# Side-chain chemistry in a minibinder against a TnpB protein

The target was an RNA-guided endonuclease TnpB family protein from Clostridioides.

Target sequence: MVVVEKAYKFRMYPNKKQQELINKTFGCCRFVYNKYLAKRIDFYKNDKETFTYKQCSSDLTNLKKELKWLKEPDKFSLQNALKDLENAYEKFFKEKAGFPNFKSKKINRFSYKTNFTNGNIMYCGQHIKLPKLGMVKIRDKQVPKGRILNATIS

Starting minibinder: MDVEEILEELLRRLGLEGVEEEFANVENLSKEEQRKLVKRLQDFAKKYPNAEDVEKFLIEKMGVTDEDDIAYVTARHAGLRLAGHLIDEKLAQ

Backbone model:
Amino acid sequence: MVVVEKAYKFRMYPNKKQQELINKTFGCCRFVYNKYLAKRIDFYKNDKETFTYKQCSSDLTNLKKELKWLKEPDKFSLQNALKDLENAYEKFFKEKAGFPNFKSKKINRFSYKTNFTNGNIMYCGQHIKLPKLGMVKIRDKQVPKGRILNATIS
Amino acid sequence: MDVEEILEELLRRLGLEGVEEEFANVENLSKEEQRKLVKRLQDFAKKYPNAEDVEKFLIEKMGVTDEDDIAYVTARHAGLRLAGHLIDEKLAQ
């Protein structure tokens, strides 16, 4: 059996509240990435071991208790920021890529990723339902077929 | 003050002005110049060995309040500490 995956790109027209949450989500993902990059560096230097994705995820759960604003974004967006960090470390150690890049506010292209679970992402013709954003107006170029696996917002 | 200005001011206060440029050009430095660069970073890292120490300095001494800026600047400083550590290991070989 062959499984086929296809990406669809839609232009979004978020309202003011939706755009504010999107921008906040970009900032929170950047914050989480940089926070745990620093922690992984220090842990490696001090303990000669890797502070893993699972350890970062567990620590983030505790950090959200201190920094309540980290609870506002889509939780999958923050988890995917940690996965991006893990992938960057894998490339550094296994593929001799450069050290993971720090995420700056001055980068003019932001994105975050979210995952499908329990109907949280849904194509509705003139709109797409996204976690925490609700129904976001879109311009439809293609009708998606099959199951939605994830979405990247940018 | 933007985040790059915060980083520049942090490095200035820590006596590390210009260190990022030196690391960017490290392959063109002699081994003696590399040892001096590493020692300079190690001496300052003794005062601020971990990300949490740098975060406290940014908040308490520089009055930085934006958590995103704090995390970015802290991560950049941690990268410099790691770079110094890795160069030191290479020089010991």

All structures and binding outcomes here were predicted by computation, and none was checked by experiment.

## 1. D68M

The starting design served as the first template, the best design so far against which a candidate was judged. D68M replaced binder Asp68 in helix 5, which formed a salt bridge with target Arg30 and lay against target Lys105. The candidate was a poorer predicted binder. It could not be placed reliably on the target, but an uncharged methionine had no way to preserve the salt bridge, a likely cost.

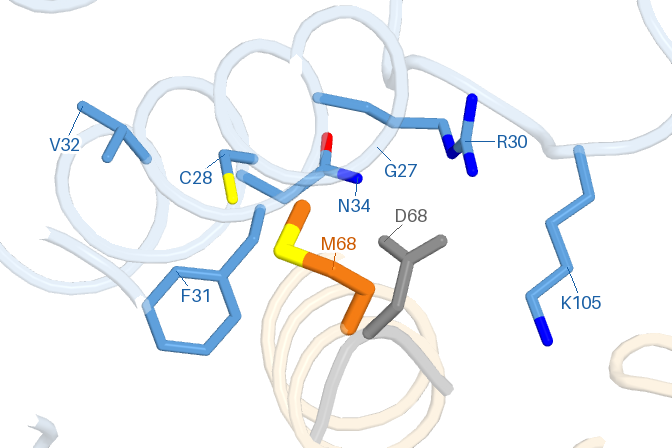
D68M overlaid on the template's pose, with the old side chain gray, the new one orange, and target residues including Arg30, Phe31 and Lys105 blue. Throughout, dashed lines are the polar contacts of just the one model drawn; the description keeps to bonds found in a majority of the models.

## 2. P49Y/Y72N/A75F/L82M

The binder's loop residue Pro49 grazed target Asp42 and Lys45. Along binder helix 5, Tyr72 covered target Phe102, Lys103 and Ser104, Ala75 met target Asn34 and Phe102, and Leu82 touched target Ile41 and Tyr44. Mutating all four was expected to reduce affinity. No dependable pose emerged. Lost aromatic packing at 72 or crowding at 75 was plausible, though neither was isolated.

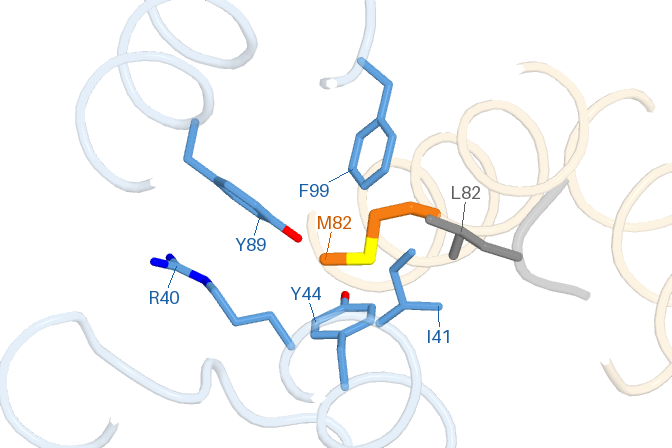
L82M near target Ile41, Tyr44 and Phe99.

## 3. E4D/D69Y/Y72H/R81Q

Binder Glu4 in helix 1 brushed target Ser104, while binder Asp69 and Arg81 formed salt bridges with target Lys105 and Asp42, respectively. Changing these along with Tyr72, the binder's ring against target Phe102, gave a poorer predicted binder. Its placement was uncertain, but removing two charge pairs from helix 5 may have contributed.

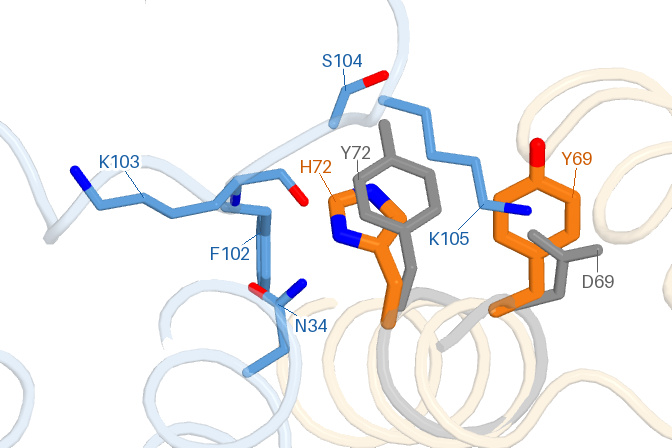
Y72H and D69Y overlaid on the template's pose, beside target Phe102, Ser104 and Lys105.

## 4. D68K/D69Y

These neighboring binder aspartates paired with target Arg30 and Lys105. Their joint replacement was expected to reduce affinity. The new contacts could not be established, although putting a lysine and a neutral ring opposite two positive side chains probably exchanged attraction for repulsion.

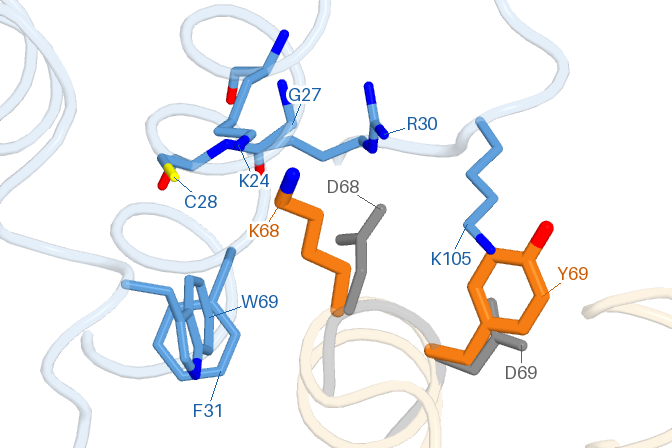
D68K/D69Y overlaid on the template's pose, near target Arg30 and Lys105.

## 5. A75R

Binder Ala75 set its methyl group against target Asn34 and Phe102. With arginine there, the candidate was a poorer predicted binder and lacked a trustworthy pose. The helix probably lay too close to the target at this point to admit a long, charged side chain.

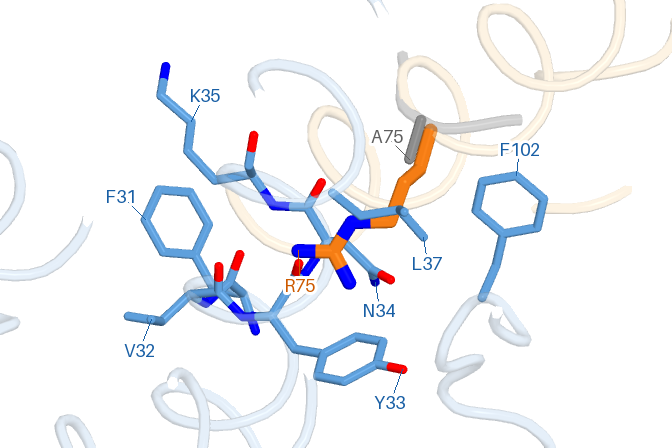
A75R overlaid on the template's pose, beside target Asn34, Leu37 and Phe102.

## 6. H85M

Toward the end of binder helix 5, His85 rested on target Lys45 and hydrogen-bonded to target Lys48. H85M was expected to enhance affinity. Methionine gave up that bond but packed against target Tyr44 and Lys45, and binder Asn50 gained a hydrogen bond to the same Lys45. A flexible, nonpolar chain seemed to suit the tyrosine ring and the lysine's hydrocarbon stem. This candidate became the template.

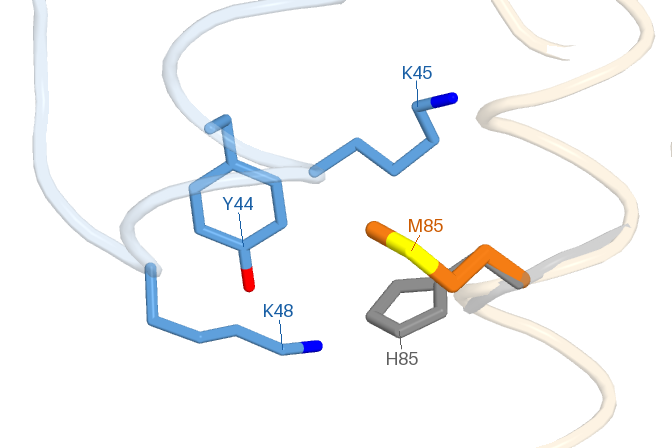
H85M with the previous binder overlaid on the new pose, near target Tyr44, Lys45 and Lys48.

## 7. F23E/L82N/M85R/I87Q

In this template, binder Phe23 in helix 2 touched target Phe99, and binder Leu82 lay among target Ile41, Tyr44, Phe92 and Phe93. Binder Met85 met target Tyr44 and Lys45, while binder Ile87 had no lasting target contact. The candidate was a much poorer predicted binder, with no reliable placement. Making four hydrophobic residues polar or charged likely spoiled nonpolar packing, though their separate effects were unknown.

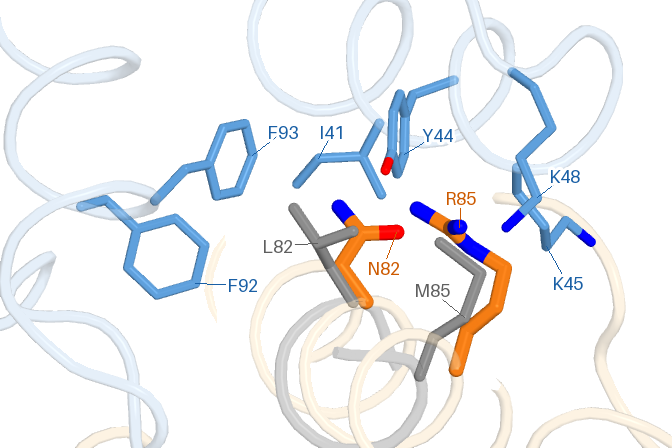
L82N and M85R overlaid on the template's pose, near target Ile41, Tyr44, Lys45 and Phe92.

## 8. F23I/M85F

Binder Phe23, against target Phe99, and binder Met85, against target Tyr44 and Lys45, were exchanged for other hydrophobic residues. The pair was expected to reduce affinity. Binder Ile23 made no persistent contact, Phe85 only skimmed methionine's former partners, and Asn50 lost its bond to target Lys45. Shape and reach apparently mattered as well as hydrophobicity.

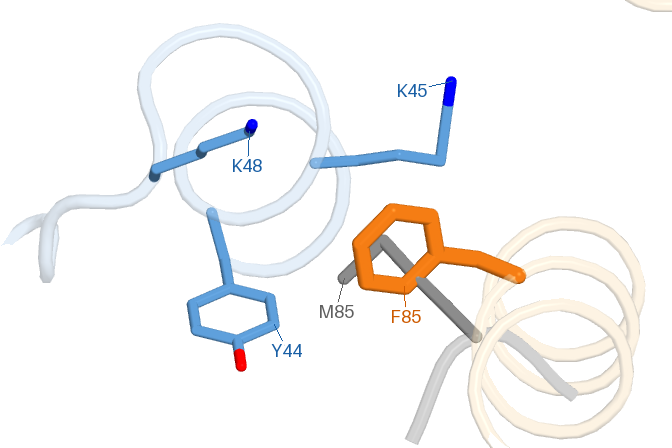
M85F beside target Tyr44, Lys45 and Lys48.

## 9. E67P/T74S

Binder Glu67, at the start of helix 5, only grazed target Phe31 in this template, as binder Thr74 did target Ala38. This candidate was a much better predicted binder. Pro67 settled against target Phe31 and Trp69, whereas Ser74 had no regular partner. Binder Val3 and Arg81 gained packing on target Lys106 and Lys45, respectively, while binder Phe23 left target Phe99 and binder Asn50 lost its bond to target Lys45.

Proline's nonpolar ring, well tolerated at a helix's beginning, plausibly suited the aromatic patch, but neither mutation was tested alone. Both entered the template.

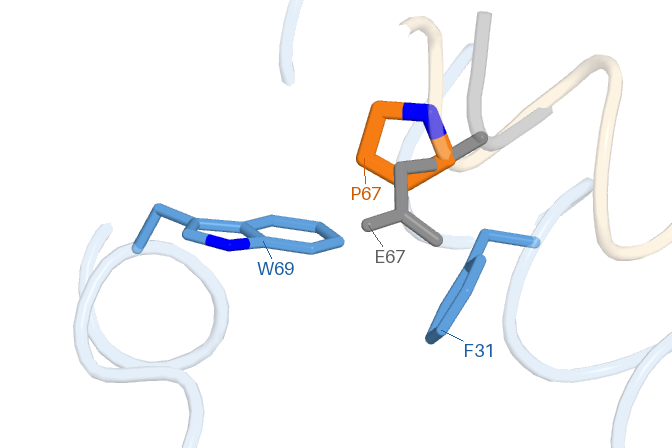
E67P beside target Phe31 and Trp69.

## 10. F23V/A24K/A51H/G79W

Binder Phe23 and Ala24 now had no sustained target contact. Binder Ala51 in helix 4 made a backbone hydrogen bond to target Asp42, and binder Gly79 in helix 5 scarcely reached target Ile41 and Phe102. Together, the mutations were expected to enhance affinity.

Trp79 nestled among target Phe92, Phe99, Pro100 and Phe102. His51 kept the backbone bond, added another hydrogen bond to target Asp42, and touched target Ala38 and Lys39. Binder Lys24 and Arg76 reached target Phe99, while Val23 stayed out of contact. Filling an aromatic hollow with tryptophan was a reasonable explanation, although the credit could have been shared. All four mutations were carried forward.

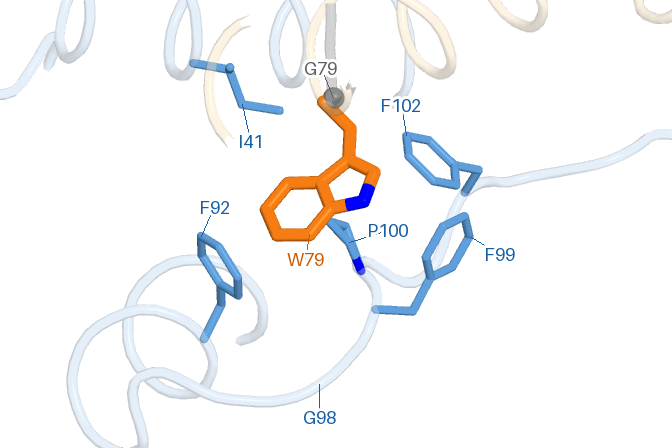
G79W among target Phe92, Phe99, Pro100 and Phe102.

## 11. K24E/W79M

Binder Lys24 lay on target Phe99, and binder Trp79 spanned the surrounding aromatic cluster. Replacing both produced a poorer predicted binder. Met79 kept target Phe99 and Phe102 but missed Phe92 and Pro100. Binder Glu24 and Arg76 no longer engaged target Phe99, although binder Leu82 now did. The slimmer methionine may have filled the hollow less completely, but its effect was inseparable from the charge reversal.

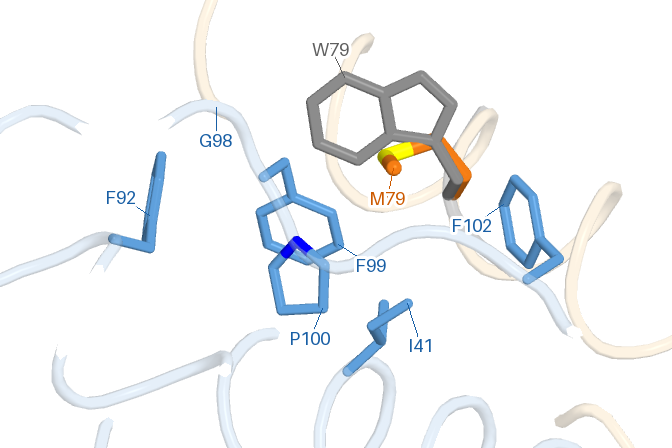
W79M among target Phe92, Phe99, Pro100 and Phe102.

## 12. A75K

Binder Ala75 still sat against target Asn34 and Phe102. Lysine in its place was expected to reduce affinity sharply. No credible pose was obtained, but the result agreed with the arginine and phenylalanine candidates in suggesting room for only a small residue.

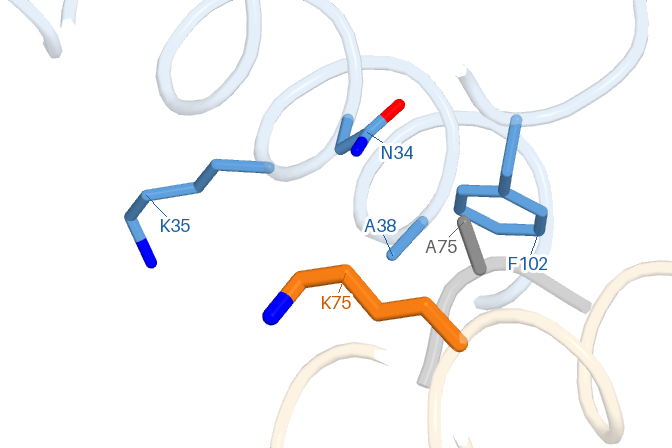
A75K near target Asn34, Ala38 and Phe102.

## 13. D66P/S74R/R76A/M85Q

The binder's loop residue Asp66 paired with target Lys105, and binder Ser74 lightly touched target Ala38. Binder Arg76 lay across target Phe99 and Phe102, and binder Met85 across target Tyr44, Lys45 and Lys48. The combination was a much poorer predicted binder. Its contacts remained unresolved, leaving a lost salt bridge, crowding at 74 and reduced packing as possible causes.

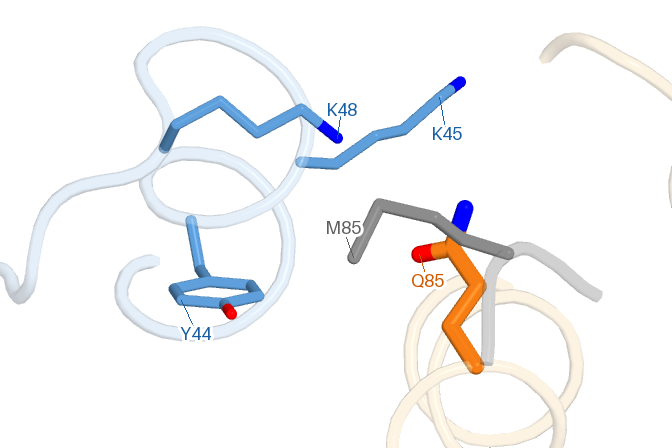
M85Q near target Tyr44, Lys45 and Lys48.

## 14. E4D

This mutation shortened binder Glu4, which had only a glancing contact with target Ser104. Predicted affinity was essentially unchanged, and the template was retained. Asp4 packed against target Lys106 and formed a salt bridge with it, while binder Ala71 and Leu82 picked up target Lys35 and Lys45, respectively. The contacts did not explain the lack of benefit.

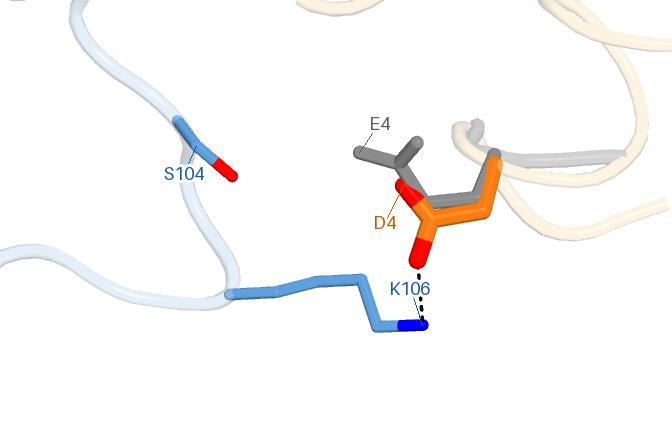
E4D beside target Ser104 and Lys106.

## 15. D68W

Binder Asp68 lay against target Arg30 in a salt bridge. Tryptophan here was expected to reduce affinity greatly. Trp68 reached target Gly27, Phe31 and Trp69, but the charge pair disappeared and binder Pro67 lost target Phe31. The added aromatic packing apparently could not repay those losses.

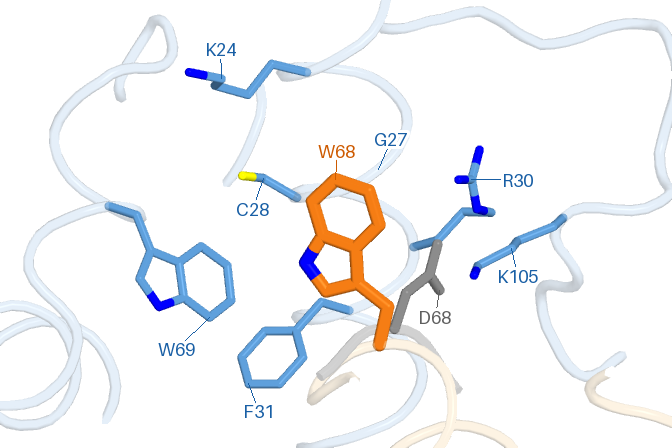
D68W near target Gly27, Arg30, Phe31 and Trp69.

## 16. H51R/R76Y

Binder His51 hydrogen-bonded to target Asp42 and touched target Ala38 and Lys39, while binder Arg76 covered target Phe99 and Phe102. The candidate was a poorer predicted binder. Arg51 kept target Ala38 and traded the hydrogen bonds for a salt bridge to target Asp42, while Tyr76 held only target Phe102. Binder Glu4 and Asp68 gained contacts, but binder Lys24, Asn50 and Glu55 lost their links to target Phe99, Asn46 and Lys35, respectively. These scattered losses may have outweighed the gains.

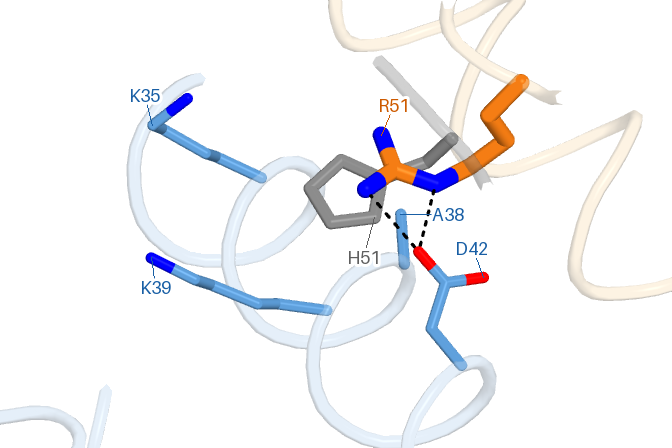
H51R near target Lys35, Ala38, Lys39 and Asp42.

## 17. D68L/L82F

Binder Asp68 paired with target Arg30, and binder Leu82 contacted target Ile41, Tyr44 and Phe92. These mutations yielded a much poorer predicted binder. Leu68 met target Gly27, Phe31 and Trp69, and Phe82 exchanged target Phe92 for Phe99. Binder Lys24 lost target Phe99, and binder Asp66 and Asp69 lost their bridges to target Lys105. Disrupted charge pairing fitted every replacement at 68, though L82F could also have contributed.

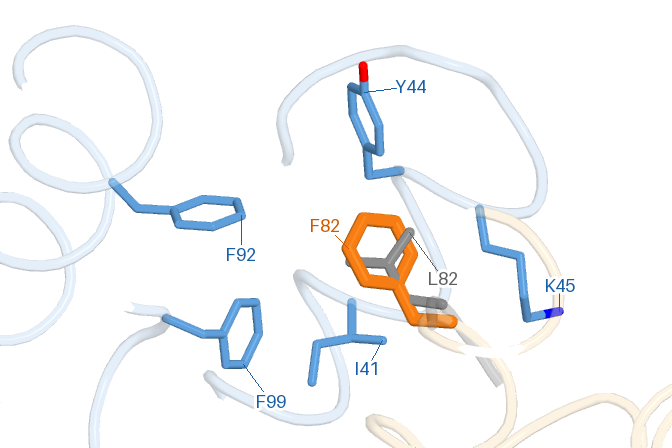
L82F among target Ile41, Tyr44, Phe92 and Phe99.

## 18. R76Y

Binder Arg76, lying across target Phe99 and Phe102, was now mutated alone. The change was expected to reduce affinity. Tyr76 again held only target Phe102, and new contacts from binder Pro49, His51 and Ala75 did not compensate. Arginine's flexible chain probably spanned the two rings more readily than a rigid tyrosine could.

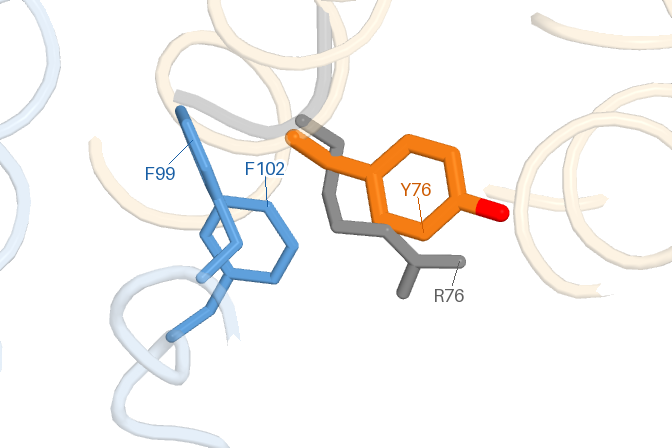
R76Y beside target Phe99 and Phe102.

## The final design and the target's preferences

Candidate 10 ranked highest and was a much better predicted binder than the start. It carried F23V/A24K/A51H/E67P/T74S/G79W/H85M.

Final sequence: MDVEEILEELLRRLGLEGVEEEVKNVENLSKEEQRKLVKRLQDFAKKYPNHEDVEKFLIEKMGVTDPDDIAYVSARHAWLRLAGMLIDEKLAQ

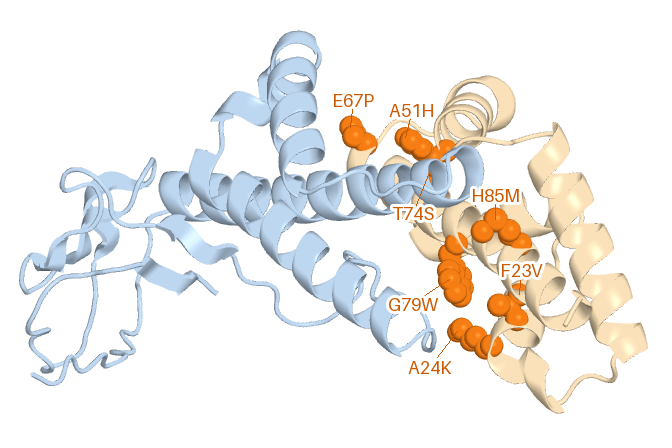
The final complex, with the target pale blue, the binder pale orange, and side chains differing from the start as orange spheres.

The predictions favored an interface carried by binder helix 5. Around its beginning, they favored acidic Asp66, Asp68 and Asp69 facing target Arg30 and Lys105, with the clearest evidence for Asp68. Single mutations also supported a small alanine at 75, a long arginine at 76 and a flexible, nonpolar methionine at 85.

Grouped mutations gave less direct support to binder Pro67, Tyr72, Trp79 and Leu82 against the target's aromatic surfaces, and to binder His51 and Arg81 as partners for target Asp42. The predictions disfavored removing the negative charge at 68, adding bulk at 75, placing tyrosine at 76, and combinations that made 82 or 85 polar.